# Side-chain swaps in a minibinder against a Bacteroidia DUF1896 protein

The binder covers a mostly helical surface of a DUF1896 domain-containing protein from Bacteroidia. Threonines, a glycine and several hydrophobic side chains make up much of this patch, with a glutamate toward either end. All structures and outcomes here are computed, so each verdict comes from a prediction rather than an assay.

Target sequence: MPNDHHNAPQTGLSYYGLSLLSYLRESHPDLADDADFIRTRAQAAAEAYSCIIRSGGSRIEAAEEADTVLYRGLHFSLYGTLANVIRSEFADIIPEEDAREAALILLPQAREVARSYELADDFAATPQYALLYTELTGTVQILLDNGIQ

Starting binder, 73 residues: SYIEELETLIIRLILKLTYLKRVIKKLIKAIEAGDPADEPEIEDLIRKIKKTSEDAANIIEQIIEAIEKVLAS

Co-folded model of the target and the binder:
């Protein structure tokens, strides 16, 4: 059911789909190729917008709710954190321009370490963030010392 | 399970000790360089060593508790 604040694009991705894809490429590259995930989230955001408008809410309220639905669970980026660890702690080994690529390669191991934590949208504001940061630093050091397998 | 909890805690301790080793190596290099401009870095490294040592001690306490759970089960 087309009920969004945009005309349905002939190119296949809605406004919300393009916005989410751009965000995922930067913050969650492991999800950026998941077309079904992107489509489903974009549709849910458009439906949330329409629900608010139909209920008499303002465009501002509807846009805020659509953004909440679109990005829920995605505000914390383990990939971004890992890239920051590499850039901040391993600049002597990994050139700054390679940090993003290195983070992508090491992301599976970072995911294993992060399984001990609930990476909710507010995680970066919790004391557990510092614990994860140092554990990721330790992880990268071990992997560099032993060679990446 | 309590055994899985113990294995996770051991891994986390290893990661903390690895980070601690890195910071201590940086501190030794800064002390050996003897450059007065490095005094703020030295203070920061000492602060990180203290915090990481405290974190490691907390993990060790959790390991002890996990061992007690395993032995009680």
């Amino acid at each position: 059911m087309p009920n969004d604040h945009h005309n349905a694009p002939q190119t296949g991705l809605s406004y919300y789909g393009l916005s989410l894809l751009s965000y995922l490429r930067e913050s969650h590259p492991d999800l950026a190729d998941d077309a079904d995930f992107i489509r489903t989230r974009a549709q849910a955001a458009a439906e949330a917008y329409s629900c608010i408008i139909r209920s008499g809410g303002s465009r501002i309220e509807a846009a805020e709710e659509a953004d909440t639905v679109l990005y829920r669970g995605l505000h914390f980026s383990l990939y971004g954190t890992l890239a920051n660890v590499i850039r901040s702690e391993f600049a002597d080994i990994i050139p700054e321009e390679d940090a993003r690529e290195a983070a992508l390669i090491l992301l599976p191991q970072a995911r294993e370490v992060a399984r001990s934590y609930e990476l909710a949208d507010d995680f970066a504001a919790t004391p557990q963030y510092a614990l994860l940061y140092t554990e990721l630093t330790g992880t990268v050091q071990i992997l560099l010392d032993n060679g990446i397998q | 399970s309590y055994i899985e909890e113990l294995e996770t805690l051991i891994i986390r301790l290893i990661l903390k000790l690895t980070y601690l080793k890195r910071v201590i190596k940086k501190l030794i290099k800064a002390i050996e360089a003897g450059d007065p401009a490095d005094e703020p870095e030295i203070e920061d490294l000492i602060r990180k060593i203290k915090k990481t040592s405290e974190d490691a001690a907390n993990i060790i306490e959790q390991i002890i508790e996990a061992i007690e759970k395993v032995l009680a089960s």

The binder meets this surface mainly through its first helix. Binder R12 and K16 lie against target E135, binder L15, T18 and Y19 cover the middle, and binder R22 and K26 reach target E89. From the second helix, D55 rests against target L131. Each design is compared with the parent sequence, meaning the best one so far, and every swap is in the binder.

## Design 1: R22M

R22M is computed to be unfavorable. The arginine lies against target F90, T137 and Q141 and hydrogen bonds to Q141 and the backbone of E89. Methionine preserves the packing but has no side-chain donor, which suggests that the polar tip matters as well as the long stem.

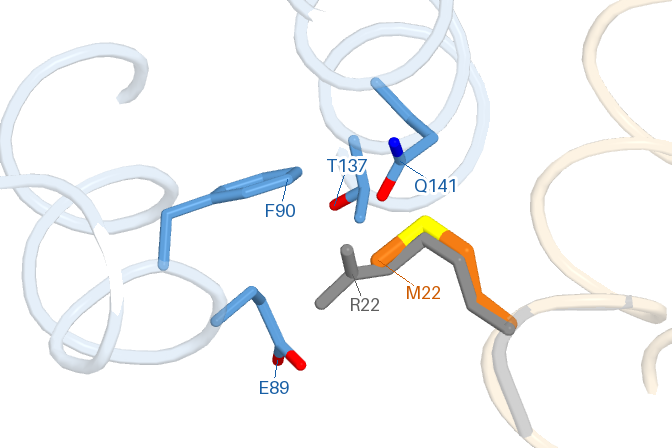
R22M beside target E89, F90, T137 and Q141, with the old side chain gray, the new one orange and target residues blue. These views use one predicted model apiece and draw its polar contacts as dashes; some don't hold up in repeat predictions, and the text doesn't count them.

## Design 2: R22S

With R22S, predicted affinity is far lower. No reliable bound arrangement emerges. Serine can form hydrogen bonds, but is probably too short to reach the backbone of target E89 or to cover F90 as arginine does.

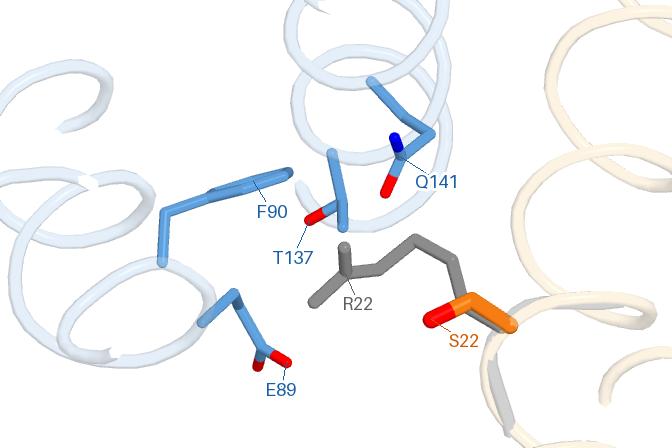
R22S laid onto the parent's pose, with target E89, F90, T137 and Q141.

## Design 3: R22Y

R22Y is also computed to be strongly unfavorable, and the binder's placement is uncertain. Bulk alone seems insufficient here: a rigid ring presumably cannot follow arginine's path across target T137 and Q141, and it brings no positive charge toward E89.

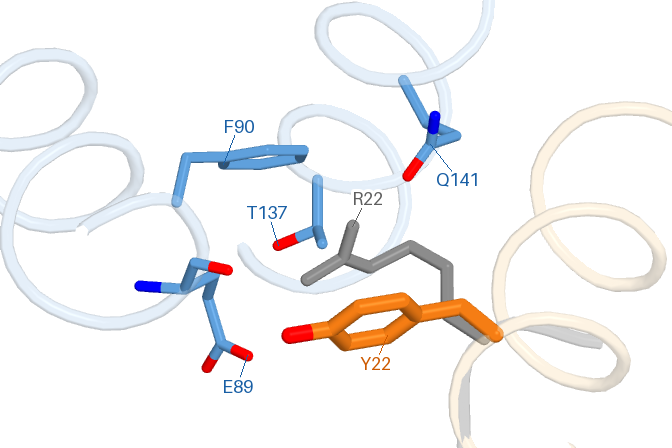
R22Y superimposed on the parent's pose near target E89, F90, T137 and Q141.

## Design 4: L15H

Predicted affinity is lower for L15H. In the parent sequence, this first-helix leucine nestles among target V113, E135 and T139. The variant has no dependable pose, but a polar imidazole is plausibly a poor match for the carbon surfaces that leucine covers.

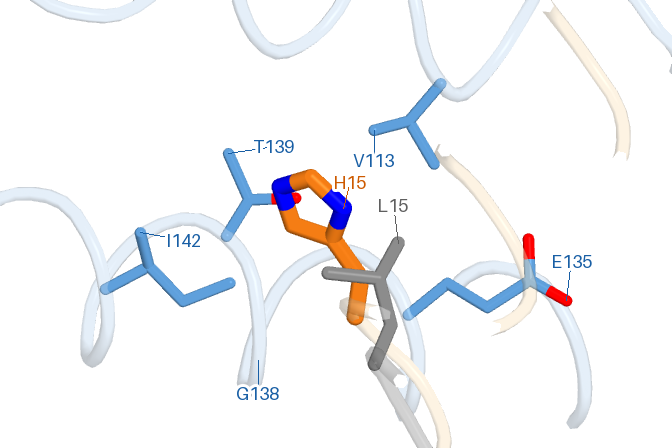
L15H among target V113, E135, G138, T139 and I142.

## Design 5: R12K

R12K gives a much lower predicted affinity. Binder R12 lies along target E135 and forms a salt bridge with it, whereas the lysine variant cannot be placed with confidence. Since the charge is unchanged, the site may depend on arginine's extra reach or its broad, flat guanidinium group.

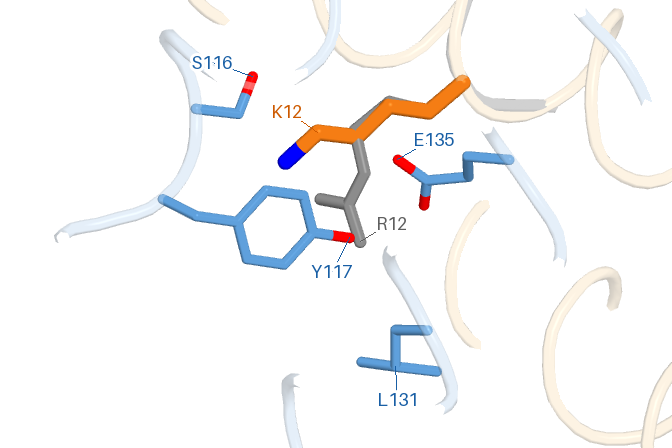
R12K laid onto the parent's pose, with target S116, Y117, L131 and E135.

## Design 6: R12H+T18S

Together, R12H+T18S are computed to be unfavorable, and the new contacts are unresolved. Histidine, shorter and mostly neutral, is unlikely to sustain the salt bridge to target E135. Serine removes a methyl group from a residue that sits against target G138, Q141 and I142. Either swap could be responsible.

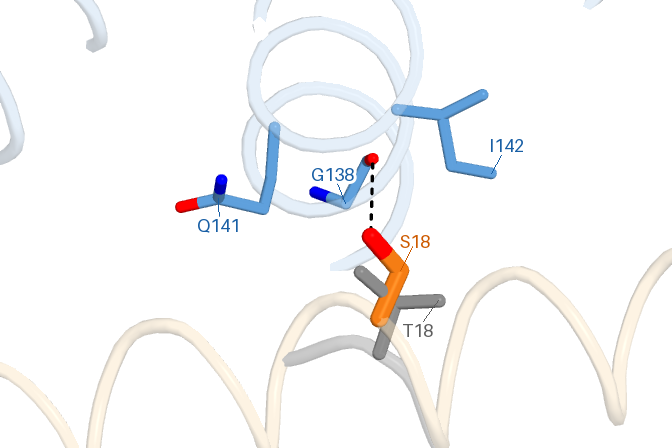
T18S next to target G138, Q141 and I142.

## Design 7: R22K+A37D

R22K+A37D leaves predicted affinity about the same. Lysine retains the hydrogen bonds to target Q141 and the E89 backbone, and lies against E89, F90 and T137, so a long cation appears able to do much of arginine's work here. Binder position 37, in the second helix, has no lasting contact before or after. Neither swap is kept.

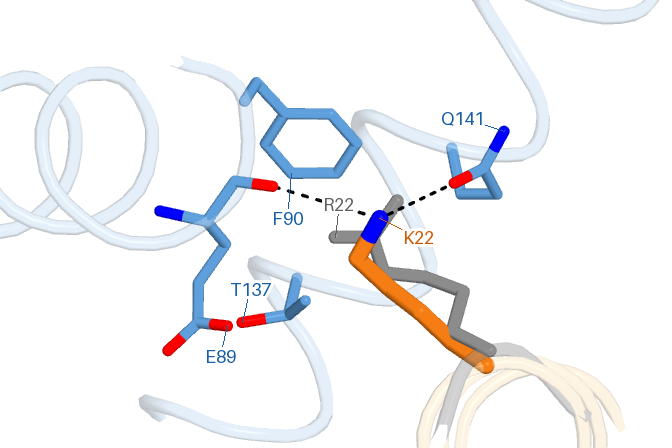
R22K with target E89, F90, T137 and Q141.

## Design 8: I11T

I11T is computed to be favorable. The swap puts a smaller, more polar side chain in the first helix, next to binder R12. Neither isoleucine nor threonine touches the target consistently, so direct contacts do not explain the gain. I11T becomes part of the parent sequence.

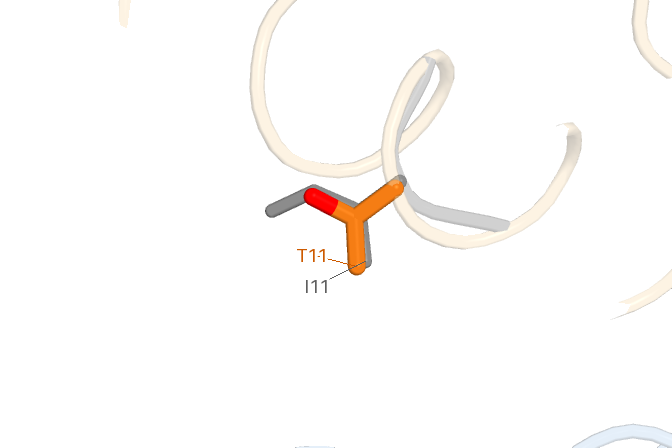
I11T, with no target residue near enough to be drawn.

## Design 9: Y2N+R22K

Predicted affinity is lower with Y2N+R22K. In the current parent sequence, R22 has a salt bridge to target E89 alongside its hydrogen bonds and packing, whereas K22 holds no stable contact in this design. Binder position 2 stays off the interface as either residue. The loss at position 22 is a plausible cause, though this pair does not isolate it.

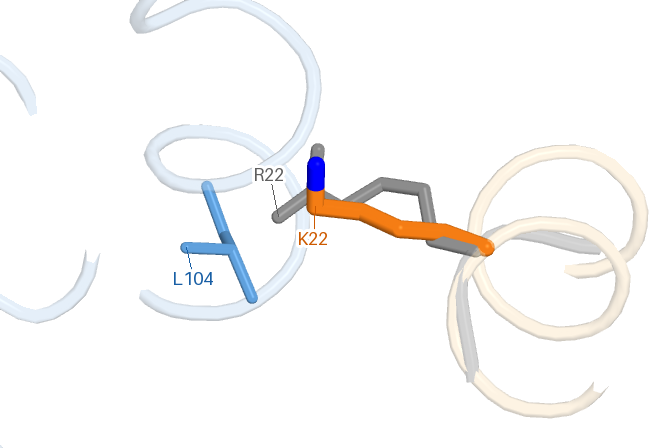
R22K with the old binder laid onto the new pose, showing target L104.

## Design 10: R22K

On its own, R22K is computed to be unfavorable. Lysine hydrogen bonds to target Q141 and the E89 backbone, but lacks arginine's salt bridge to E89 and its packing against Q141. These differences may account for the cost. The neutral result in design 7 suggests that the cost depends on the surrounding sequence.

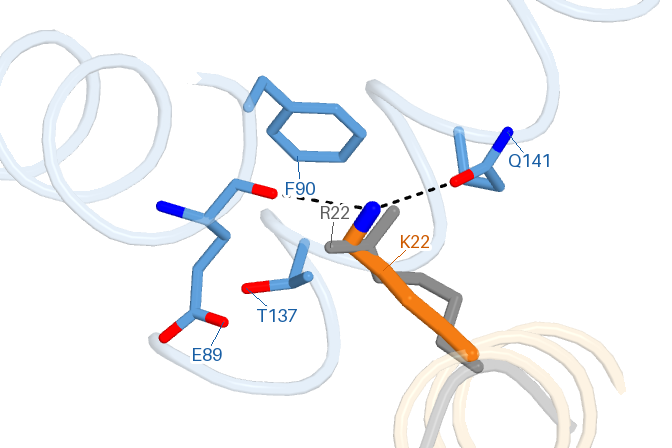
The single swap R22K near target E89, F90, T137 and Q141.

## Design 11: L15Q+D55R

For L15Q+D55R, predicted affinity is far lower, and no trustworthy complex is obtained. Glutamine brings a polar amide to leucine's place by target V113 and T139. Arginine reverses the charge and adds length where binder D55 meets target L131. This design alone cannot apportion the loss.

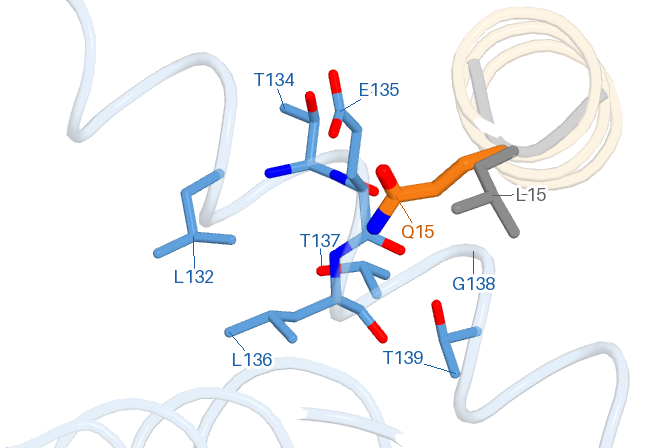
L15Q laid onto the parent's pose, with target residues including T134, E135, G138 and T139.

## Design 12: L15F+R22L

L15F+R22L is computed to be highly unfavorable, leaving the binding geometry undefined. Phenylalanine remains hydrophobic but may be too large for the space beside target E135 and T139. Leucine at binder position 22 cannot supply the polar bonds to target E89 and Q141. Neither swap is tested separately.

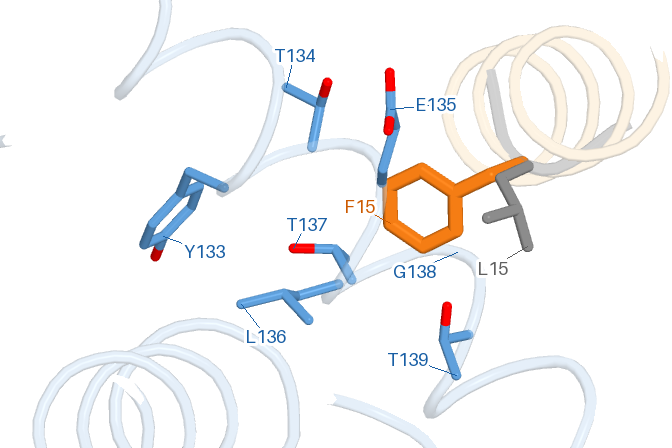
L15F overlaid on the parent's pose, along the target stretch from Y133 to T139.

## Design 13: L15Q

L15Q alone makes predicted affinity far lower, again without a credible pose. It therefore suffices for a loss like that in design 11, and the effect of D55R stays unknown. As with histidine, the likely difficulty is taking a polar group out of water to cover target V113 and its neighbors.

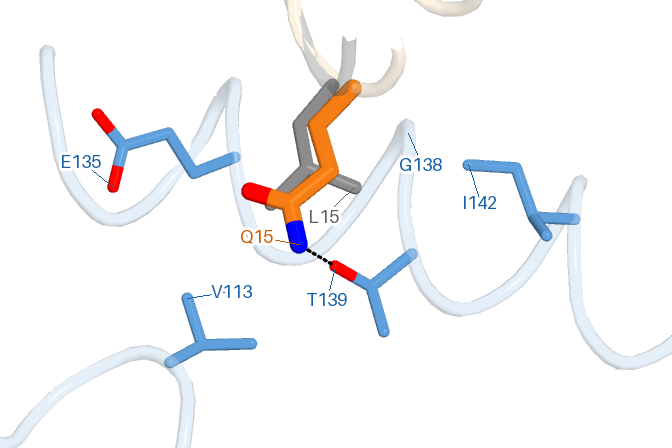
L15Q among target V113, E135, G138, T139 and I142.

## Design 14: K51G

K51G is computed to be roughly neutral. This second-helix lysine only grazes target L131, and glycine gives up that touch, which appears to contribute little. Glycine's tendency to loosen helices has no evident effect either. The parent sequence keeps K51.

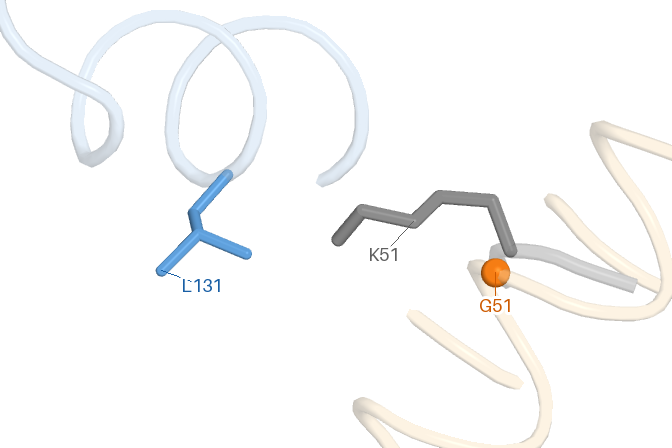
K51G beside target L131.

## Design 15: K16T

Predicted affinity is far higher with K16T. The lysine hydrogen bonds to target T134 and the L131 backbone, and lies against E135 with a salt bridge. Threonine simply rests on target T134, so the contacts alone do not explain the gain. One possibility is that a compact side chain fits between the helices without the cost of immobilizing and partly burying a lysine. K16T is carried forward.

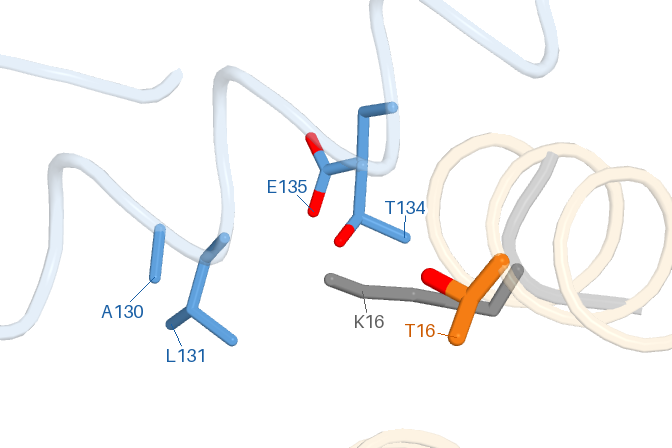
K16T with target A130, L131, T134 and E135.

## Design 16: V23K+I59L

The pair V23K+I59L is computed to be favorable. Binder V23 has no regular partner on the target, while K23 forms a salt bridge with target E89, and the bridge from binder K26 to that glutamate disappears. Position 23 may offer the charge a better approach. The second-helix residue at 59 makes no persistent contact in either form, but an indirect contribution cannot be excluded. Both swaps join the parent sequence.

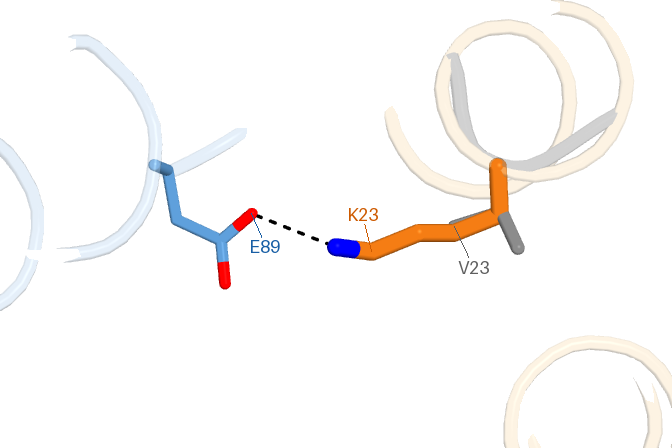
V23K beside target E89.

## Design 17: R12W

R12W lowers predicted affinity sharply. In this parent sequence, R12 hydrogen bonds to target Y117 as well as pairing with E135. The tryptophan variant has no well-defined placement. Its neutral indole cannot form the salt bridge, and together with R12K the result points to a need for both arginine's charge and its shape.

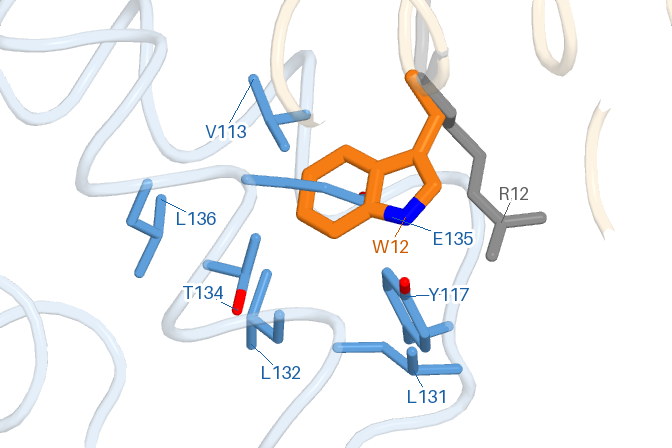
R12W laid onto the parent's pose, with target residues including V113, Y117, L131 and E135.

## Design 18: T18N+Y19F

T18N+Y19F is computed to be strongly unfavorable. Locally, little changes: N18 still meets target G138 and Q141 and adds I142, while F19 keeps tyrosine's contact with target T134 and T137. Elsewhere, binder R12 trades its hydrogen bond to target Y117 for one to S116. Binder R22 loses its salt bridge to target E89 and its hydrogen bond to Q141, pairing with target D92 instead, and binder K21 gains a bridge to target D145. This suggests a shifted helix whose new bonds do not repay the lost ones, but neither swap can be singled out.

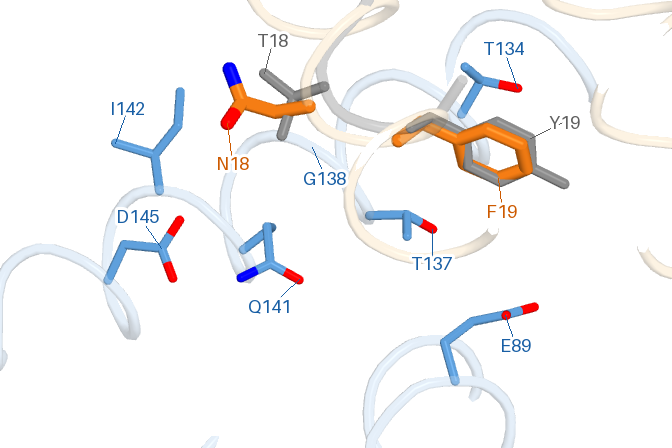
T18N+Y19F with target E89, T134, T137, G138, Q141, I142 and D145.

## Design 19: R22K+D35N

With R22K+D35N, predicted affinity is essentially unchanged. Lysine again keeps the hydrogen bonds to target Q141 and the E89 backbone while giving up the salt bridge. Binder position 35 lies in a loop and has no sustained target contact as either residue. The contacts do not reveal why lysine is tolerated here and not in design 10. Neither swap is retained.

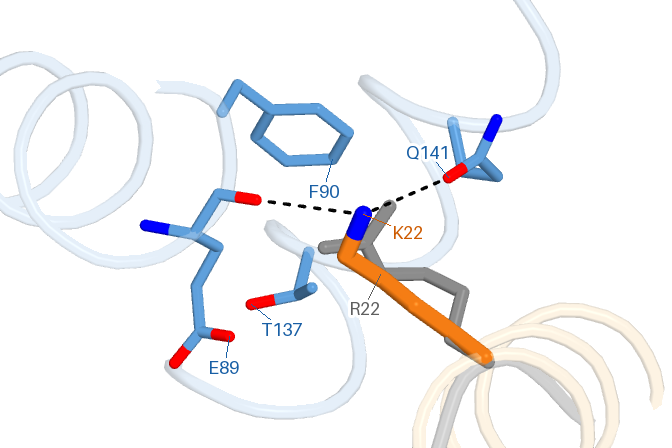
R22K against target E89, F90, T137 and Q141.

## I11T+K16T+V23K+I59L

The best sequence overall is that of design 16, which carries I11T+K16T+V23K+I59L. Its predicted affinity is far higher than that of the starting binder, and its interface is modelled with confidence.

Final binder: SYIEELETLITRLILTLTYLKRKIKKLIKAIEAGDPADEPEIEDLIRKIKKTSEDAANLIEQIIEAIEKVLAS

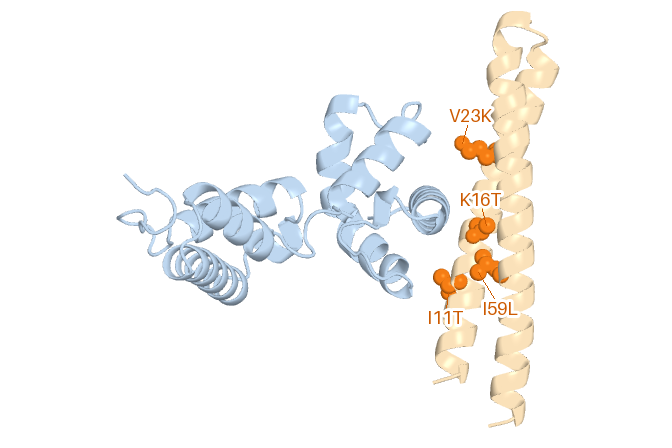
The final complex, with the target pale blue, the binder pale orange and side chains that differ from the start as orange spheres.

## What the predictions favor on this surface

The predictions favor a binder helix with an uncharged center and positive side chains on either side of it. Binder position 12 calls for arginine, which engages target E135 and Y117. Position 15 calls for leucine, set among target V113, E135, G138 and T139. At position 22, arginine is the most dependable partner for target E89, F90, T137 and Q141, with lysine tolerated only in some sequences.

Between these anchors, threonine is strongly preferred to lysine at binder position 16, facing target T134. Binder T18 and Y19 are best kept as a pair over the target helix from T134 to Q141. Lysine at binder position 23, reaching target E89, is favored in combination with L59 in the binder, and threonine at position 11 is favored without a steady contact.

The swaps to avoid, by these predictions, are polar residues at binder position 15, uncharged residues at 22, and replacements for arginine at 12, even lysine. Extra polar bonds are not a sufficient guide, since the largest computed gain comes from a smaller side chain that gives them up.